Designing an antibody Fv against acylphosphatase

The target is an acylphosphatase from Actinomycetes, with this sequence: MSTVHVHVIVRGRVQGVGFRWFTQSAAESLGVAGTVRNCADGTVKAELEGPEEDVDSVVAMLHRGPGMSRVDGVETMPAAVTGMSGFRVTG

The starting binder has a heavy chain (HC) and a light chain (LC), each numbered sequentially: VH: DVHLQESGPGLVKPSQSLSLTCYVTGYSITSAGIWTWIRQFPGNKLEWMGYIIGDIYDAYNPSLKNRISITRDTSKNQFFLKLNSVTAEDTASYYCAALMTQPGKKTAYWGQGTTLTVSS VL: QIVLTQSPAIMSASPGEKVTLTCSASSTVSSSKFYWYQQKPGSSPKLWIYSLSNLASGVPARFSGSGSGTSYSLTISSLEAEDGASYFCHQFDVDQPTFGGGTKLEIK

Modelled complex:
């Protein structure tokens, strides 16, 4: 059972639709630490750290997103594990 | 200790709707968790029916998607199953369950189950 | 939808024997999302092995889980009388979790 950290970029109509709250709720319910923020380019970016299976599950949920969203893509990039705890909305 | 218990009618006629309640004690349903309904048919086959996470995510078995809903009432600490248009094939024991993930471990709590018979 | 197949439906073994229960998936399952449940008559299922090989709390060390791709196993290194139960494999795709049909393990 390995811990992973991924950078995530979510594209589409994903701001102003509750996406950051959705991400926080999904991560907390699956025991995944990290952060999420809106970006000036219209994307939502997240950091997800936790057991690989749980991180993968959060990413799968981001492909659907909250009901008012339209998710056009979810990109993940591996990164070094940093020992994050808790989940925060940062921007 | 977390405890889950199902409650429901026991017997339902074909074409009617089934409504079940899961009573949760020892843990708030507003806290992290995957709040789930599973059924077990005669012959012991298990079927995942669906789950909810808070008010933000639901997932339903595609074979049931047009007739199932799962909801919650946070003031009562309960969550519910509704299954419409039942037939004899819906006769089963119904379980509510919660999957909870903590760093380094997973825990699953299941209710004791309640039997539903669909009979004319 | 991923179909999990467990055969045989009923298996018998004697205390002290090594027992292997198998589960085949209709398509590749992530091993980190593969689980086993134990169920005794009159009781609800209990999480037994999670994320391929992690024993749930209270599960004896004689149990182990293994596998990858479409082929998974639960092994009991030396059967004890209390291990008689039905065992179900389970895969957790976040949108479509499924269970296997179960194997009832009977103690001779």
């Amino acid at each position: 059972m390995s811990t992973v950290h991924v950078h995530v970029i979510v594209r589409g109509r994903v701001q102003g639709v509750g996406f950051r709250w959705f991400t926080q709720s999904a991560a907390e319910s699956l025991g995944v630490a990290g952060t999420v923020r809106n970006c000036a380019d219209g994307t939502v970016k997240a950091e997800l750290e936790g057991p690989e299976e749980d991180v993968d599950s959060v990413v799968a949920m981001l492909h659907r997103g909250p009901g008012m969203s339209r998710v056009d893509g979810v990109e993940t990039m591996p990164a070094a594990v940093t020992g994050m705890s808790g989940f925060r909305v940062t921007g | 200790d977390v405890h889950l218990q199902e409650s429901g009618p026991g017997l339902v006629k074909p074409s009617q709707s089934l409504s079940l309640t899961c009573y949760v004690t020892g843990y708030s349903i507003t806290s992290a968790g995957i709040w789930t309904w599973i059924r077990q048919f005669p012959g012991n086959k298990l079927e995942w029916m669906g789950y909810i996470i808070g008010d933000i995510y639901d997932a339903y078995n595609p074979s049931l998607k047009n007739r199932i809903s799962i909801t919650r009432d946070t003031s009562k600490n309960q969550f519910f199953l509704k299954l419409n248009s039942v037939t004899a094939e819906d006769t089963a024991s119904y379980y509510c369950a919660a999957l909870m993930t903590q760093p380094g471990k997973k825990t699953a709590y299941w209710g004791q189950g309640t039997t539903l018979t669909v009979s004319s | 939808q991923i179909v999990l197949t467990q055969s045989p439906a009923i298996m018998s073994a004697s205390p002290g024997e090594k027992v292997t229960l198998t589960c085949s998936a209709s398509s590749t399952v992530s091993s980190s999302k593969f689980y086993w449940y134990q169920q005794k008559p009159g009781s609800s299922p209990k999480l037994w092995i999670y994320s391929l090989s992690n024993l749930a709390s209270g599960v004896p060390a004689r149990f182990s889980g293994s596998g990858s791709g479409t082929s998974y196993s639960l092994t009991i290194s030396s059967l004890e009388a209390e291990d008689g139960a039905s065992y179900f494999c389970h895969q957790f795709d976040v949108d479509q979790p499924t269970f296997g049909g179960g194997t009832k393990l009977e103690i001779k």

All structures and changes in binding here come from a computational model that assesses predicted interfaces, and none is measured.

The first mutant carries LC Y35N, which makes predicted binding weaker. In the parent, the best design so far, this CDR-L1 tyrosine only grazes target E53, and the shorter asparagine keeps no steady contact with the target. Farther away, target R64 loses its hydrogen bond to HC Y57 and its salt bridge to LC D95. The ring may therefore help hold the binding loops in position. The parent keeps its tyrosine.

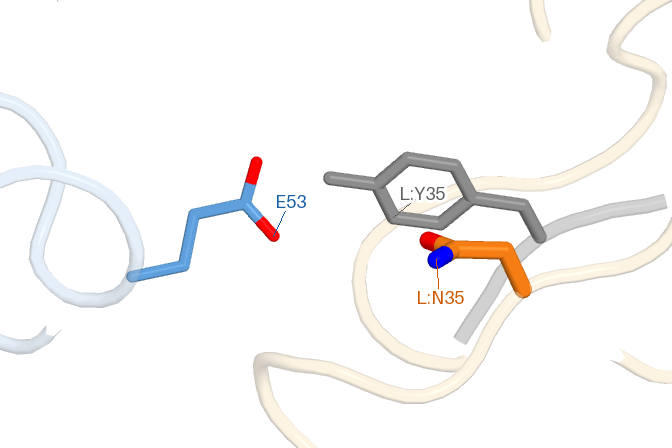
LC Y35N beside target E53, with the old side chain in gray, the new one in orange and target residues in blue. The close-ups each come from a single predicted structure, whose polar contacts are dashed; some don't hold up in repeat predictions, and the text doesn't count them.

Next we evaluate HC I56R, in CDR-H2. This mutant is predicted to bind more weakly than the parent. The isoleucine lies against F22 and S25 on a target helix, whereas the arginine leaves them for target P66. Neighboring contacts rearrange, with HC A32 moving from target S29 to E28, and HC K106 stops resting against target E53. A long, charged side chain seems a poor replacement for a compact hydrophobic one here, and I56 stays.

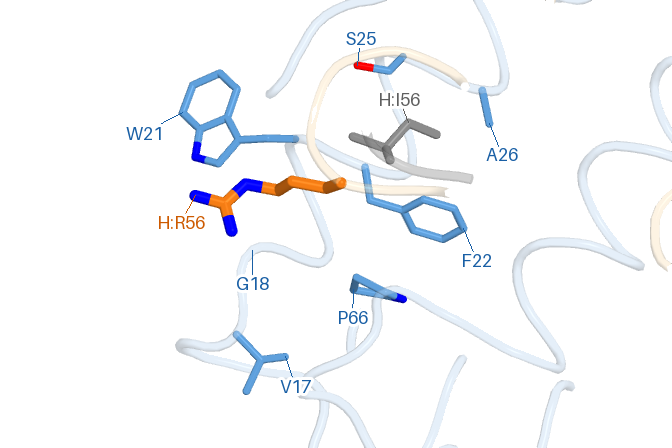
HC I56R, with target residues including F22, S25 and P66.

LC S32T, in CDR-L1, leaves the Fv an equally good binder in the model. Serine and threonine both sit against target E53. The substitution keeps the hydroxyl and adds a methyl group, which apparently fits but finds nothing new to do. A tie does not replace the parent, so the serine remains.

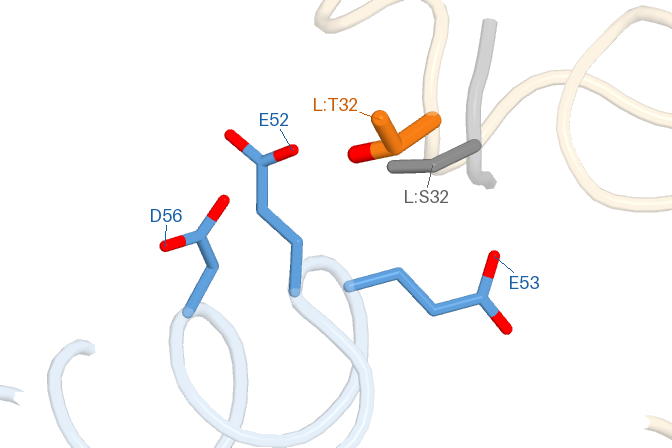
LC S32T, with target E52, E53 and D56.

With HC Y57W, the parent is expected to be matched as a binder. This CDR-H2 tyrosine nestles against target F22, M61 and R64 and hydrogen bonds to R64. Tryptophan covers the same residues without the hydrogen bond. We can infer that the broad aromatic surface matters more than the hydroxyl, or that the larger ring makes up for its loss. The parent is unchanged.

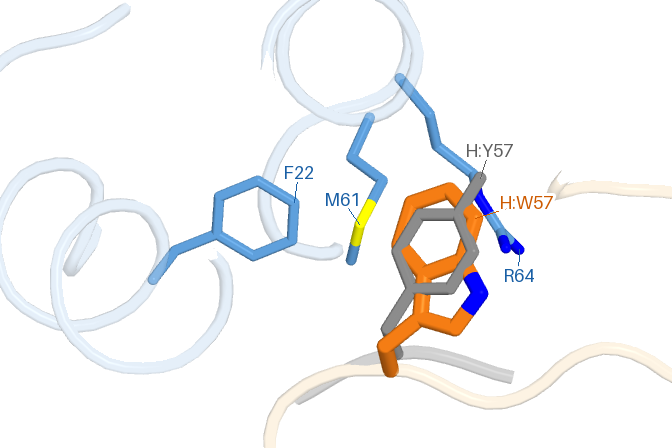
HC Y57W, with target F22, M61 and R64.

Given HC K106R, in CDR-H3, the binder will likely bind the target no differently. The lysine forms salt bridges with target E53 and D54, and so does the arginine. Close packing with E53 is lost, as is the contact between LC V94 and target M61, at no evident cost. Either positive side chain seems to suit this acidic patch, and the lysine is retained.

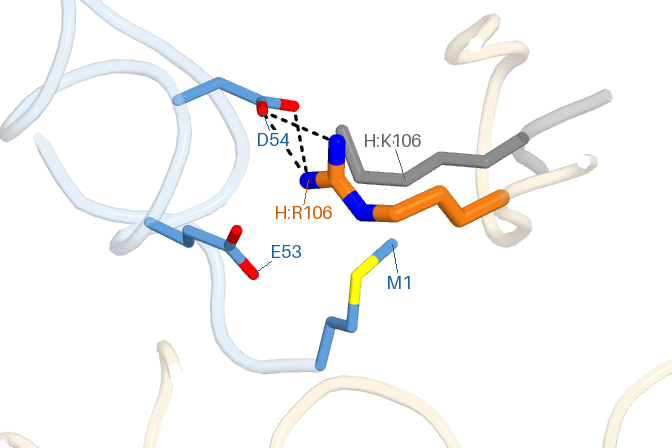
HC K106R, with target M1, E53 and D54.

Combining HC I56Y with HC K106L makes predicted binding far weaker. The model cannot place this mutant on the target with confidence, so there are no new contacts to read. Tyrosine may be too bulky for the isoleucine's place beside target F22 and S25, and leucine cannot form the lysine's salt bridges with target E53 and D54. Either substitution or both could be responsible, and neither is kept.

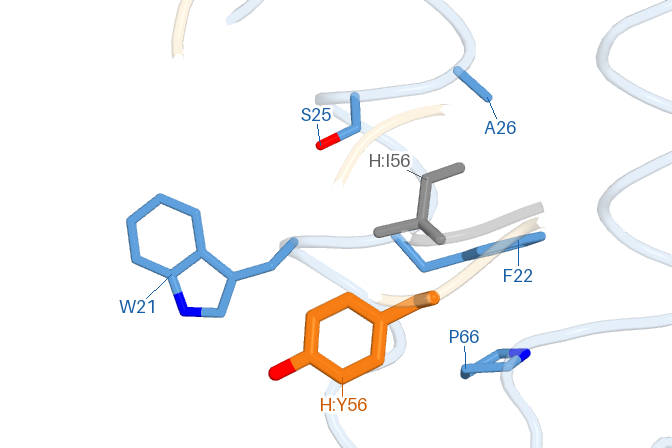
HC I56Y, with target residues including F22, S25 and A26.

Now we evaluate HC A32T together with HC G33D, both in CDR-H1. This mutant is predicted to bind much more weakly than the parent. Originally the alanine rests on target S29 and the glycine just brushes it, but after the substitutions no reliable binding arrangement emerges. Small residues let a loop approach a helix closely, so added bulk or charge may obstruct that approach. We cannot separate the two effects, and the pair is dropped.

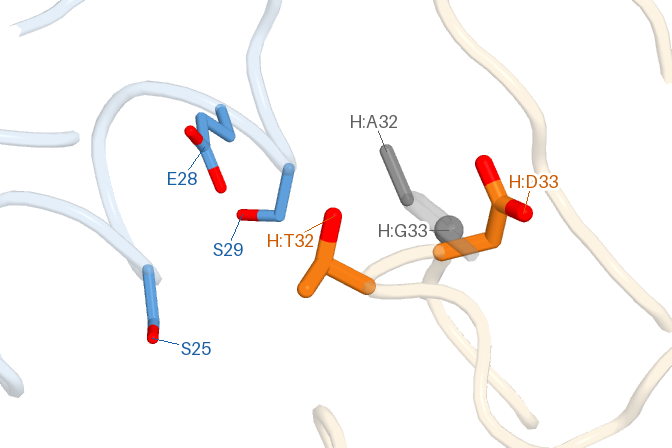
HC A32T and HC G33D, with target S25, E28 and S29.

HC I56T with LC K33R leaves the Fv a far weaker binder in the model. The threonine gives up target F22 and S25 for P66, while the CDR-L1 arginine loses the lysine's contact with target D56 and only skims S57. The whole binder shifts, and HC K106 no longer packs against target E53. The move toward P66 recalls HC I56R, suggesting that polar side chains anchor this position poorly, although LC K33R may share the blame. The parent stands.

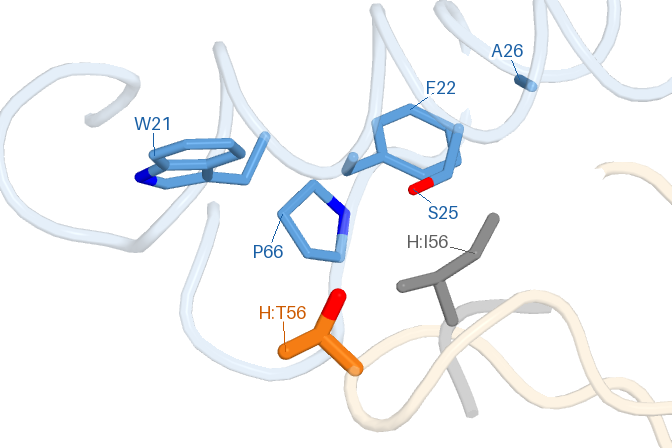
HC I56T, with target residues including F22, S25 and P66.

With LC V94I, in CDR-L3, the parent is expected to be outperformed. The valine touches A60 and M61 on a target helix, and the isoleucine touches S57 and A60, a little earlier along it. Isoleucine keeps the branched, hydrophobic character and adds one carbon, which plausibly fills the space against the helix better. This mutant becomes the parent.

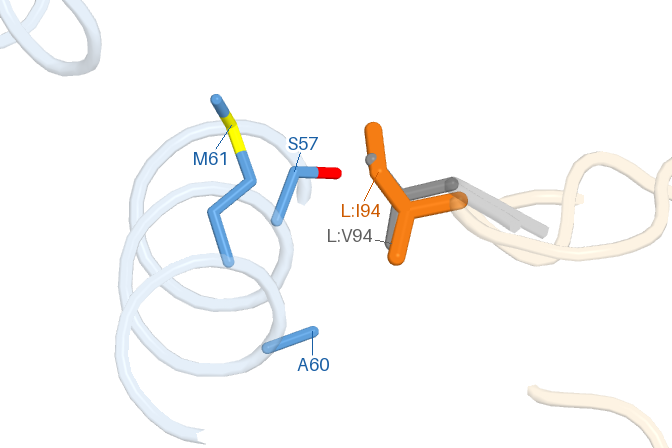
LC V94I, with target S57, A60 and M61.

Given HC I34L, in CDR-H1, the new parent will likely bind about as well as before. The isoleucine sits snugly against target L30, but the leucine hardly reaches it, and HC T101 makes that contact instead. The parent's backbone hydrogen bond between HC G33 and target S29 disappears, along with the contact between LC I94 and target A60. The cover from T101 may offset these losses. We keep I34.

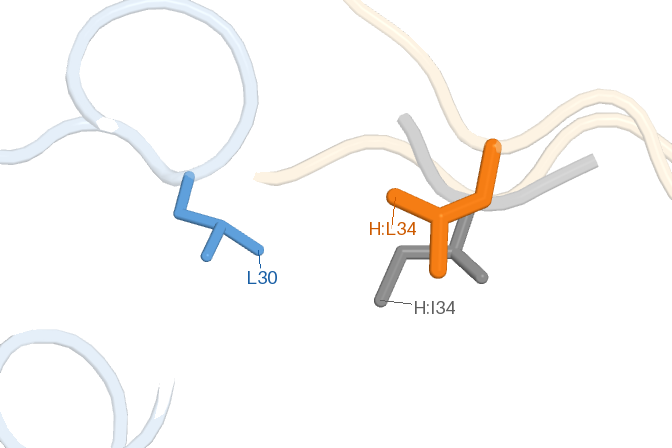
HC I34L, with target L30.

Pairing HC G33E with HC Y57F makes predicted binding much weaker, and the model finds no dependable placement. In the parent, the glycine's backbone hydrogen bonds to that of target S29, and the tyrosine lies against target F22, M61 and R64. Phenylalanine cannot make the tyrosine's hydrogen bond to R64, but tryptophan lost it without penalty. Suspicion thus falls on the glutamate, especially as the earlier mutant with an acid at HC position 33 fared similarly. Neither acid is tested alone, so this remains an inference. Both substitutions are discarded.

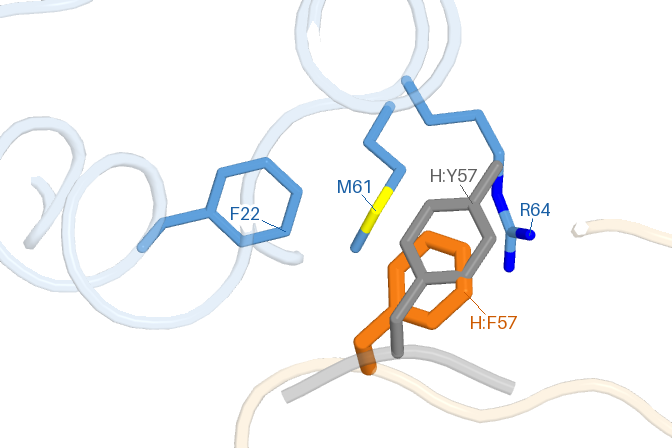
HC Y57F, with target F22, M61 and R64.

We then evaluate LC I94Q. This mutant is predicted to bind far more weakly than the parent. The isoleucine lies against target S57 and A60, whereas with glutamine the complex is too uncertain to assign contacts. Burying an amide is costly unless it finds hydrogen bond partners. Taken with the valine result, this suggests that the position needs a hydrophobic side chain, and I94 stays.

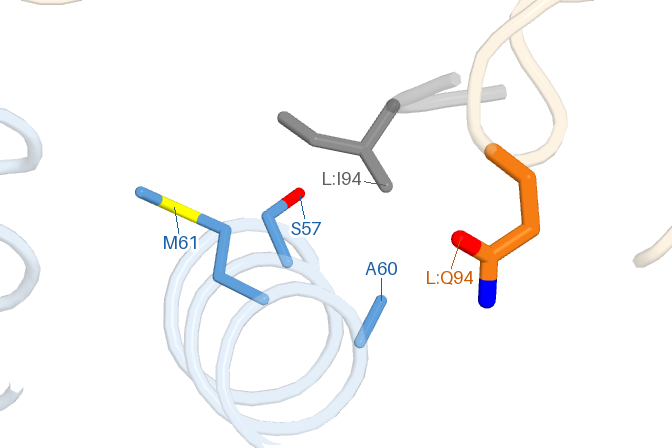
LC I94Q, with target S57, A60 and M61.

HC A32G with LC S32N leaves the Fv a stronger binder in the model. The glycine retains only a faint touch on target S29, where the alanine was in firm contact. On the LC, the serine of the current parent only grazes target E53 and D56, but the asparagine presses against E53 and hydrogen bonds to D56. LC Y35 also settles against E53. An amide can donate a hydrogen bond from farther out than serine or threonine, which offers one explanation, but the glycine could also help by relaxing its loop. The credit belongs to the pair, and both pass into the parent.

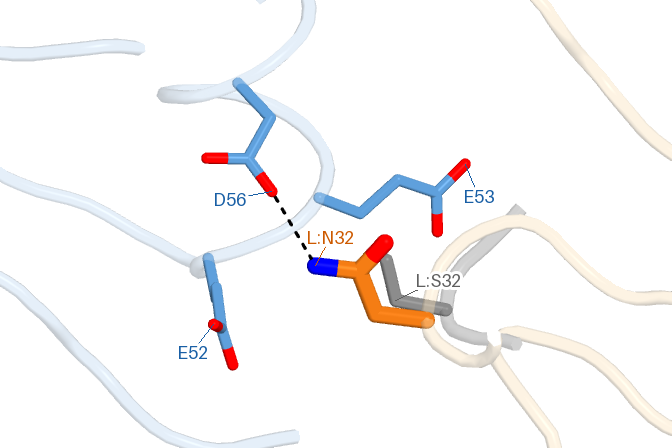
LC S32N, with target E52, E53 and D56.

With HC P103N, in CDR-H3, the parent is predicted to be surpassed as a binder. Neither the proline nor the asparagine makes a lasting contact with the target, so contacts do not explain the result. Proline restricts the backbone, and replacing it may let the loop present its other residues more favorably. The substitution is carried forward.

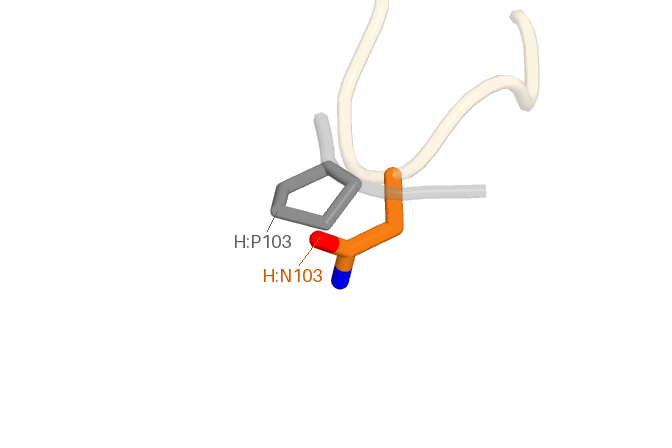
HC P103N, with no target residue close enough to be drawn.

Given HC D58E, in CDR-H2, the binder will likely bind no differently. The aspartate has a backbone hydrogen bond and a salt bridge with target R64, and the longer glutamate keeps only the backbone bond. Elsewhere, LC S51 gains a contact with target M1. The salt bridge appears dispensable in this setting, perhaps because LC D95 also pairs with R64 in the parent. The aspartate stays.

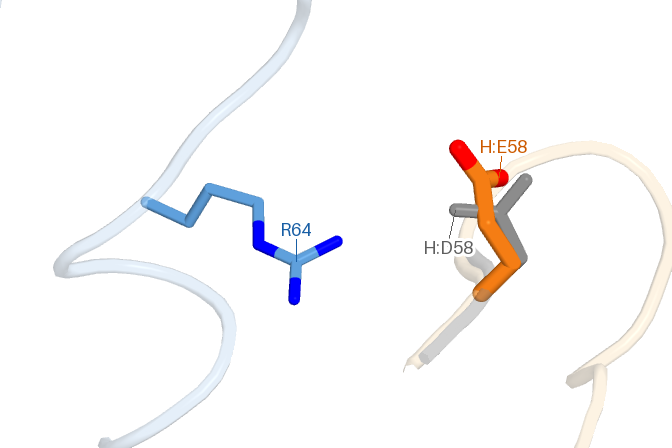
HC D58E, with target R64.

The best design overall carries HC A32G, HC P103N, LC S32N and LC V94I. It has a confidently modelled interface and is predicted to bind far more strongly than the starting Fv. Its sequence is: VH: DVHLQESGPGLVKPSQSLSLTCYVTGYSITSGGIWTWIRQFPGNKLEWMGYIIGDIYDAYNPSLKNRISITRDTSKNQFFLKLNSVTAEDTASYYCAALMTQNGKKTAYWGQGTTLTVSS VL: QIVLTQSPAIMSASPGEKVTLTCSASSTVSSNKFYWYQQKPGSSPKLWIYSLSNLASGVPARFSGSGSGTSYSLTISSLEAEDGASYFCHQFDIDQPTFGGGTKLEIK

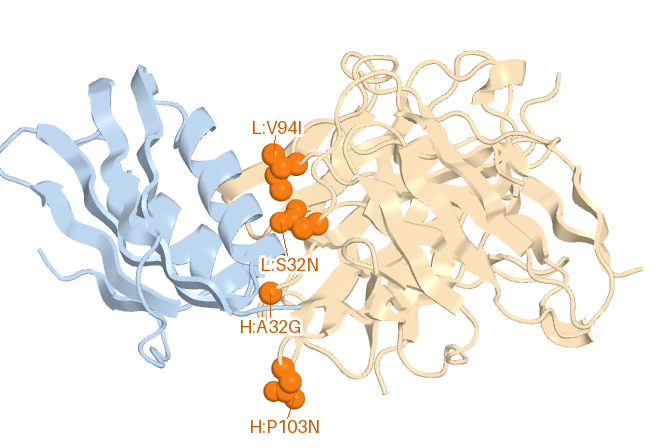
The final complex, with the target in pale blue, the binder in pale orange and side chains that differ from the start as orange spheres.

Against this target, the predictions favor hydrophobic cover for the helical surface. That means isoleucine at HC 56 against target F22, S25 and A26, tyrosine or tryptophan at HC 57 against F22, M61 and R64, and isoleucine at LC 94 beside A60 and M61. Near target L30, HC 34 accepts isoleucine or leucine. Target R64 is met by the backbone and acid of HC D58 and by LC D95.

Around the acidic target residues E53, D54 and D56, the predictions favor positive charge and hydrogen bond donors: lysine or arginine at HC 106, supported on the LC by N32, K33 and Y35. They also favor a lean CDR-H1 beside target S29, with glycine at HC 32 and 33, and asparagine over proline at HC 103, although the gains from HC G32 and LC N32 are seen only together.

The clearest changes to avoid are arginine at HC 56, glutamine at LC 94 and asparagine in place of the ring at LC 35. Acids at HC 33, threonine or tyrosine at HC 56 and loss of the charge at HC 106 also look unfavorable, with the caution that each appears only alongside another substitution.